# A nanobody against a YdhG-like domain

How does a binder grip a surface where small side chains and prolines lie among charged ones? Nonpolar groups must fit closely to be useful, and a polar group that gives up its water needs a partner in return. That was the problem posed by the helices and adjoining loops of our target, a YdhG-like domain-containing protein.

Here was the target: MRGRVKSLHVKTIDEYIAAFPEPMQRVLSQIRETIHATAPPGVREAIRYSMPTFIFYGNLVHFAAFKHHIGFYPAPVGVEEFREELSGYRTGKGSVQFPLDEPMPLDLIARIVQYRVEQNRRNPTGNPPWYKPGIT

And here was the starting binder, a nanobody of 120 residues: QVQLQESGGGLVQAGGSLRLSCAASGSIFRILRTGWYRQAPGKQRELLASISYYGTADYADSVKDRFTISRDNAKNTVYLQINSLKPEDTAVYYCNSKILGRSRTIGDYWGQGTQVTVSS

Predicted starting complex, target first:
């Protein structure tokens, strides 16, 4: 049941979050707020790969709820700047798991988001952001 | 509790310059992003410039050649240098900061604004 909401075909991060119990909703909302607080004003929300997705010059970051952790993608695995801090988490090929029985590492999430913003500025995989906040 | 205070506005002749300040105080772990906005009478509030804690700045096209955003993280202060001012720059200027508090909560804070008036 935790993880992906496959049977609901959710279209928004609001809908994704609403599909979980309140303790998980708080965790997912903290992560969402942290990403918005860190990313430039032109960042957009989407659902891609059945996950909450942020877009800034292409896919920026994704996250998803699992039974015992949050999956966060992509993670800067192999990047020297992050080596020590990531060593405390389970990692995969470009992924990191944040255990639900520990406080969410919001500052690390913010640092990863900023790193991803700079990567996408250097090597964009999508259109420039359409930005004047308050204008769609 | 966190508070933002703008300063540095005033009356200036066209072609002049001002430096606006946005000072944050309170229980702050990190100011993740600060933006400068303005609102002229009868218009929507518009974003002018934004800067992250890590120093990356973004500018609206309308001001990118005249305005410069900068930060002093030690003082929890963000500045907006506004040069070559025109009468159409007349507005109330606001700062907005996204702040990670020491209680591990994200807050979204606005100052009360500072008036900039540009005379011809």
């Amino acid at each position: 049941m935790r993880g992906r909401v496959k049977s609901l075909h959710v279209k928004t991060i609001d809908e994704y979050i609403a599909a979980f119990p309140e303790p998980m909703q708080r965790v997912l909302s903290q992560i969402r707020e942290t990403i918005h607080a860190t990313a430039p004003p032109g960042v957009r929300e989407a659902i891609r790969y059945s996950m909450p997705t942020f877009i800034f010059y292409g896919n920026l970051v994704h996250f998803a709820a699992f039974k015992h952790h949050i999956g966060f993608y992509p993670a800067p695995v192999g990047v020297e700047e992050f080596r020590e801090e990531l060593s405390g988490y389970r990692t995969g090929k470009g992924s990191v798991q944040f255990p639900l029985d520990e406080p969410m590492p919001l500052d690390l999430i913010a640092r990863i988001v900023q790193y991803r913003v700079e990567q996408n500025r250097r090597n964009p995989t999508g259109n420039p952001p359409w930005y004047k906040p308050g204008i769609t | 509790q966190v508070q933002l205070q703008e300063s540095g506005g005033g009356l200036v002749q066209a072609g002049g310059s001002l430096r606006l300040s946005c000072a944050a105080s309170g229980s702050i772990f990190r100011i993740l992003r600060t933006g400068w906005y303005r609102q002229a009478p009868g218009k929507q509030r518009e974003l002018l410039a934004s800067i992250s804690y890590y120093g990356t700045a973004d500018y609206a096209d309308s001001v990118k050649d005249r305005f410069t955003i900068s930060r002093d993280n030690a003082k929890n202060t963000v500045y907006l240098q506004i040069n070559s001012l025109k009468p159409e720059d007349t507005a109330v200027y606001y700062c907005n900061s996204k702040i990670l508090g020491r209680s591990r909560t994200i807050g979204d804070y606005w100052g009360q604004g500072t008036q900039v008036t540009v005379s011809s």

Nothing was tested at the bench: every structure and every effect on binding was a model's prediction. At each step, a script made a mutation in the best design so far, which I'll call the working design. Numbering runs sequentially along each chain and follows no antibody scheme.

## Across the three binding loops

Let's begin in CDR2 with Tyr54Phe. The binder's tyrosine lay against the target's helical residues Arg111 and Gln114. In the prediction, the variant looked like a worse binder than the starting design. Phenylalanine kept the contact with Gln114 but lost Arg111. Only a hydroxyl had been removed, so perhaps a wholly nonpolar ring suited these polar neighbours less well.

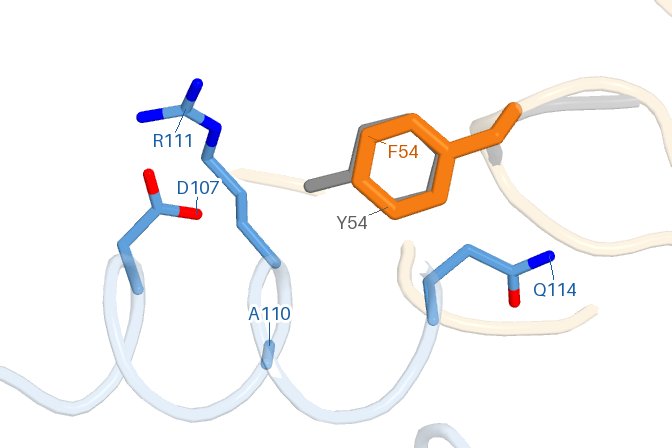
Tyr54Phe, with the old side chain in gray, the new one in orange, and target residues Asp107, Ala110, Arg111 and Gln114 in blue. In every panel, a dashed line is a polar contact in that particular model; only those that persist from model to model count as bonds in the text.

Next came Lys98Leu in CDR3, where the lysine rested on the target's Ala37. Should the binder carry this mutation, the model said, its affinity would fall steeply. The variant could not be placed reliably on the target. Leucine may sound a natural partner for alanine, but lysine's reach, flexibility or charge apparently mattered.

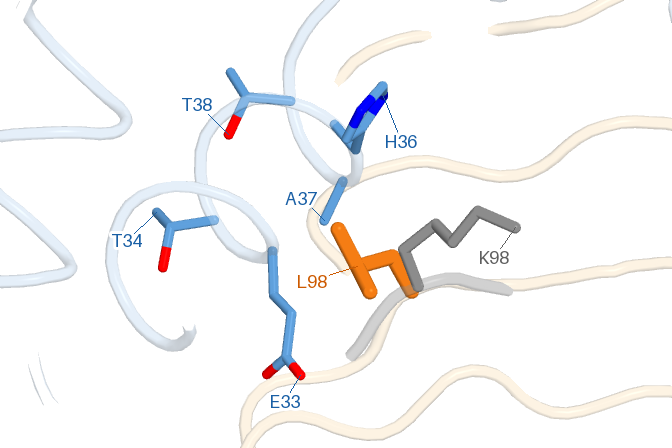
Lys98Leu, overlaid on the earlier design's pose, with target residues Glu33, Thr34, His36, Ala37 and Thr38.

In CDR1, Leu32Phe enlarged another side chain that touched the target's Ala37. Bearing this mutation, the binder was predicted to bind far less strongly. No dependable arrangement of the complex emerged. My guess is that the rigid ring did not fit where leucine had met the helix.

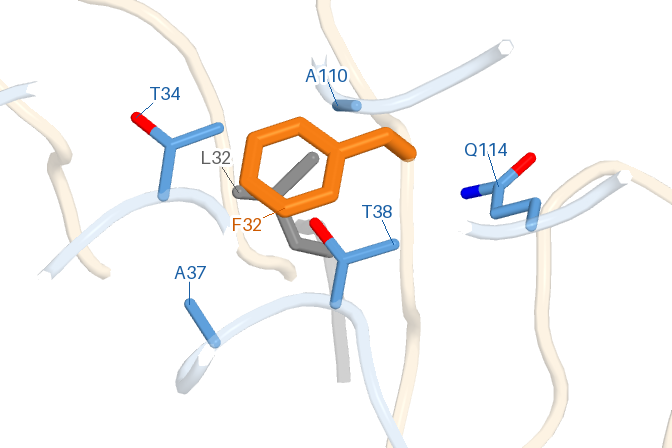
Leu32Phe beside target residues Thr34, Ala37, Thr38, Ala110 and Gln114.

In the same loop, Phe29Ser replaced a ring that leaned on the target's Asp107. The variant showed much poorer computed binding, and its position on the target was uncertain. Serine can hydrogen-bond to aspartate in principle, but it probably could not replace the ring's broad surface. The starting sequence remained the working design.

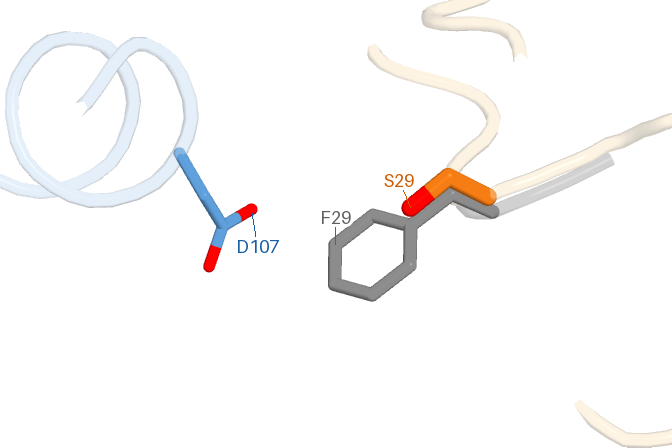
Phe29Ser with the target's Asp107.

Then Ile99Val trimmed a carbon from a CDR3 residue that had no consistent contact with the target. In silico, the variant's affinity improved over the working design, and the mutation was carried forward. Valine made no consistent contact either, so the contacts don't explain the gain. An effect on the loop's shape is one possibility.

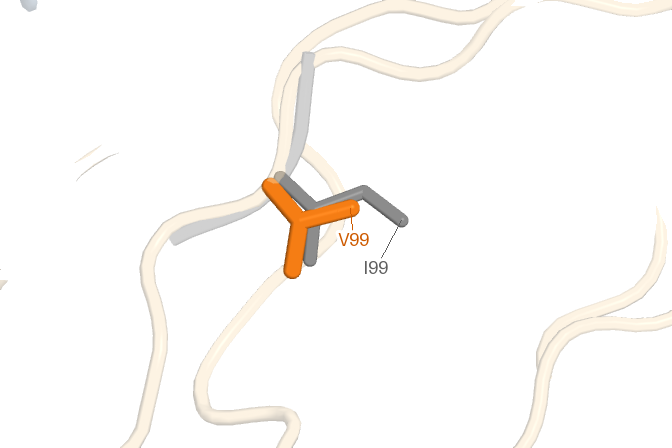
Ile99Val, with no target residue near enough to be drawn.

## Around the target's proline loop and the neighbouring helix

Now consider Arg33Asn in CDR1. The binder's arginine hydrogen-bonded to the backbone of the target's Thr38 and Ala39, and lay along Ala39 and Pro40. The modelled variant looked like a far worse binder than the working design, with no trustworthy placement. Where a helix gives way to a loop, backbone carbonyls are often free to accept hydrogen bonds, and asparagine was probably too short to reach them.

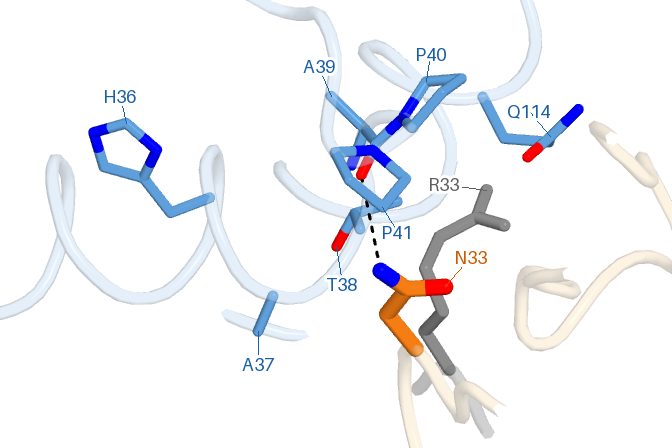
Arg33Asn with the target's stretch from His36 to Pro41, and Gln114.

Ser50Asn lengthened a small CDR2 residue that sat against the target's Pro41. With asparagine there, affinity was expected to drop sharply. The model found no convincing way to seat this variant. A plausible reading is that serine left just enough room for the proline ring, and the larger amide crowded it.

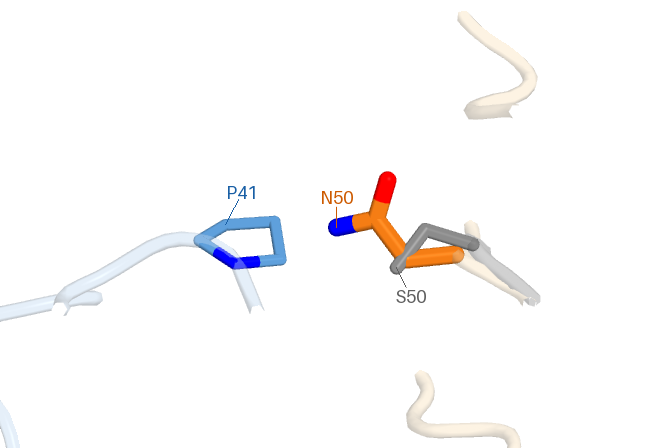
Ser50Asn, overlaid on the earlier design's pose, with the target's Pro41.

Arg33Leu returned to the arginine that bonded to the target's backbone at Thr38 and Ala39, this time with a hydrophobic replacement. Bearing leucine, the binder was predicted to bind much less strongly, and again the complex was ill defined. With both a polar and a nonpolar substitute rejected, I would infer that the site needed arginine's length and hydrogen-bond donors together.

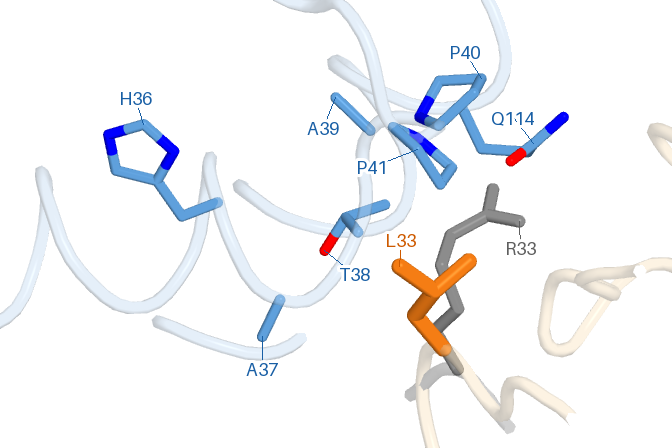
Arg33Leu with target residues His36 through Pro41, and Gln114.

Tyr54Phe then came up again, now with Val99 in place. In this comparison, the tyrosine's contact was with the target's Gln114. The variant showed far poorer predicted binding. Phenylalanine still touched Gln114, but the nanobody shifted, and its framework residue Leu47 lost contact with the target's Tyr131. The hydroxyl seemed to matter in both backgrounds, although no hydrogen bond to the target was identified for it.

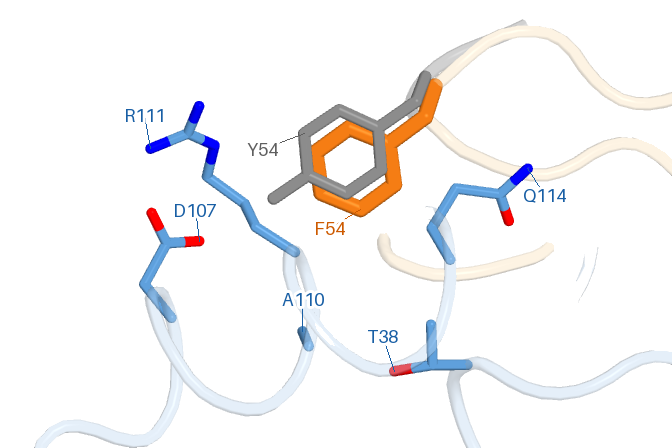
Tyr54Phe among target residues Thr38, Asp107, Ala110, Arg111 and Gln114.

What about keeping a charge and changing its reach? Asp58Glu extended the CDR2 aspartate that formed a salt bridge with the target's Arg121. In silico, affinity declined relative to the working design, so aspartate stayed. Glutamate preserved the bridge and even added a contact with the target's Pro40. Holding the longer, more flexible side chain in place may have cost more than that contact returned.

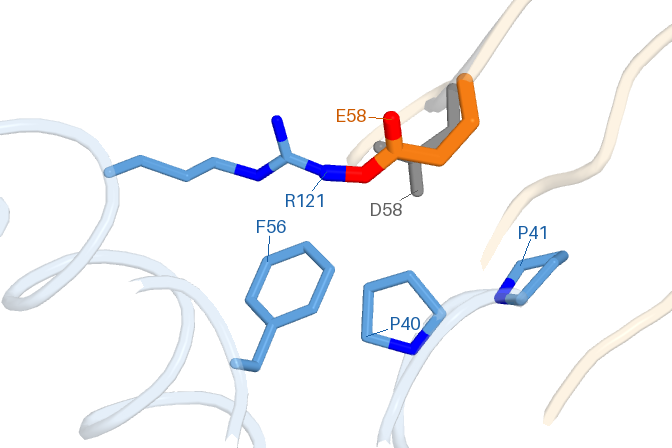
Asp58Glu with target residues Pro40, Pro41, Phe56 and Arg121.

## From the rim along the helical face

At the rim, Arg104Gln removed a positive charge from CDR3. The arginine only grazed the target's Gln30, Pro103 and Leu106. To the model, the variant looked like a better binder, and it became the working design. Glutamine brushed the target's Gln30, Met104 and Leu106, and such light contacts explain little, though a neutral residue may have been easier to accommodate near nonpolar ones. Notice that the binder's Leu47 lost the target's Tyr131 here too, so that loss alone need not be harmful.

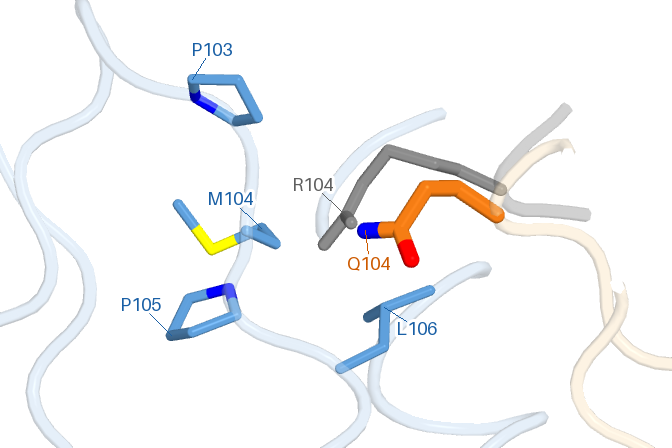
The binder's Arg104Gln beside target residues Pro103, Met104, Pro105 and Leu106.

Tyr54Thr put a short, branched alcohol in CDR2, where the ring lay against the target's Arg111 and Gln114. Should the binder carry threonine, the prediction ran, its affinity would rise greatly. The mutation joined Ile99Val+Arg104Gln in the working design.

Threonine both touched Gln114 and hydrogen-bonded to it, while the binder's neighbouring Tyr53 settled against Arg111 and Gln114. The smaller residue probably brought a hydroxyl to the right distance and made room for that other ring. There were apparent costs: the binder's Arg30 lost its packing against the target's Asp107, though their salt bridge survived, and came near the like charge of Arg111.

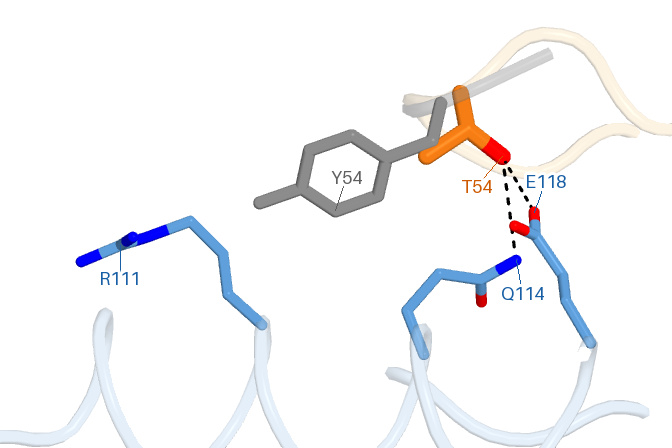
Tyr54Thr with target residues Arg111, Gln114 and Glu118.

## Where CDR3 met the helices

Leu100Gly removed a binder side chain that nestled against the target's Leu106 and Asp107. Bearing glycine, the binder was computed to bind far less strongly, and it had no well-defined place on the target. Losing the leucine-to-leucine contact is a likely cause, although glycine may also have loosened the loop.

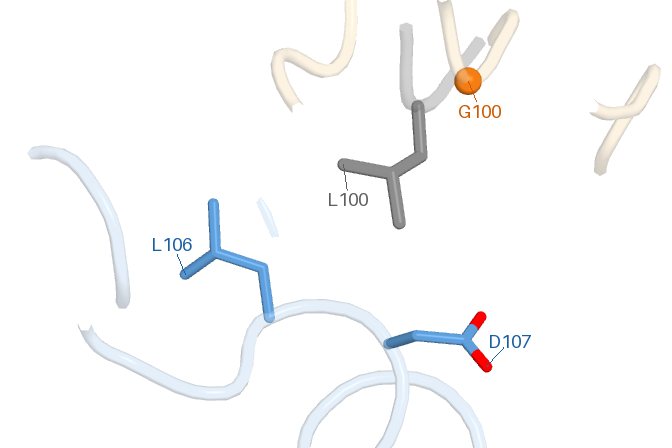
Leu100Gly, overlaid on the earlier design's pose, with target residues Leu106 and Asp107.

Lys98Arg revisited the binder's lysine that rested on the target's Ala37. The variant showed essentially unchanged predicted binding and was not adopted. Arginine kept that contact and added a hydrogen bond to the backbone of the target's His36, without evident benefit. Set beside the leucine result, this suggests that either long, positively charged side chain could serve.

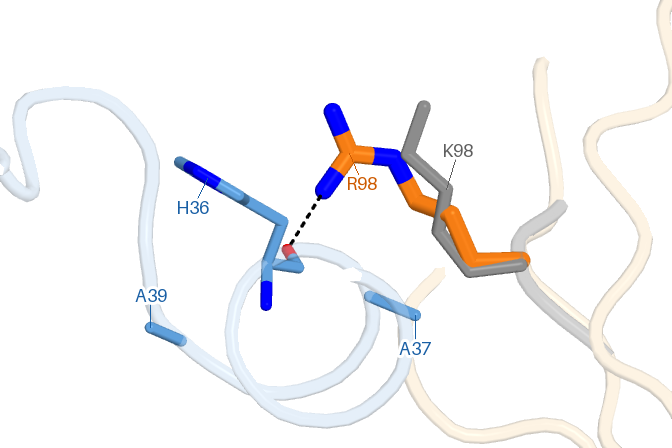
Lys98Arg with target residues His36, Ala37 and Ala39.

Ile106Val shortened the binder residue lying against the target's Thr34. In silico, its affinity was on par with the working design, which kept isoleucine. Valine still reached Thr34, so the extra carbon apparently contributed little.

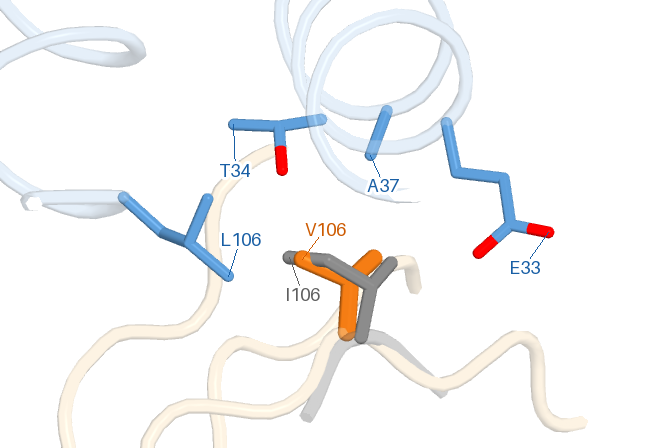
The binder's Ile106Val with target residues Glu33, Thr34, Ala37 and Leu106.

## The interface as a whole

The best design overall was Tyr54Thr+Ile99Val+Arg104Gln. It was predicted to bind far better than the starting nanobody, and its interface was modelled with confidence.

Its sequence was: QVQLQESGGGLVQAGGSLRLSCAASGSIFRILRTGWYRQAPGKQRELLASISYTGTADYADSVKDRFTISRDNAKNTVYLQINSLKPEDTAVYYCNSKVLGRSQTIGDYWGQGTQVTVSS

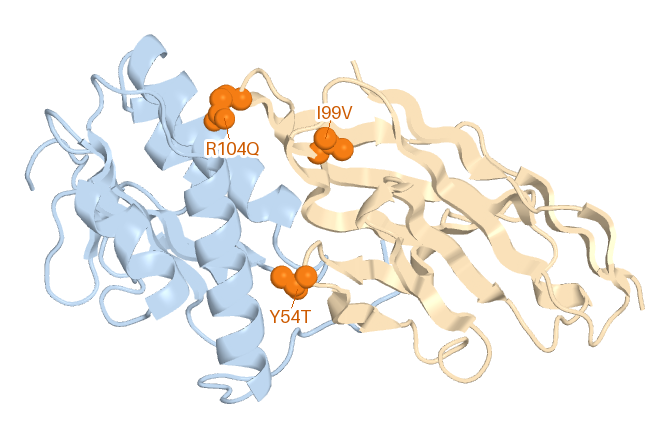
The final complex, with the target in pale blue, the binder in pale orange, and the side chains changed by Tyr54Thr+Ile99Val+Arg104Gln as orange spheres.

So what did this target want from a binder? The predictions favored nonpolar side chains of suitable size against its helices: the binder's Phe29 on Asp107, Leu32 on Ala37 and Ala110, and Leu100 on Leu106 and Asp107. Around the proline loop, they favored the binder's long Arg33 for reaching the backbone, its small Ser50 beside Pro41, and its short, acidic Asp58 opposite Arg121.

At binder position 54, they favored a small hydroxyl-bearing residue, with Tyr53 packing alongside. In the final model, the binder's Ser52 and Thr54 both hydrogen-bonded to the target's Gln114, and its Thr56 to Glu118, although positions 52, 53 and 56 were never varied. In CDR3, position 98 accepted lysine or arginine, and 106 isoleucine or valine. Valine at 99 and glutamine at 104 were preferred for less clear reasons.

The predictions argued against enlarging the binder's residues at 32, 50 or 58, stripping the bulk from 29 or 100, shortening the basic side chains at 33 or 98 to neutral ones, and placing phenylalanine at 54. On this surface, an extra contact did not always improve computed binding, and the length and fit of each side chain seemed to count for more.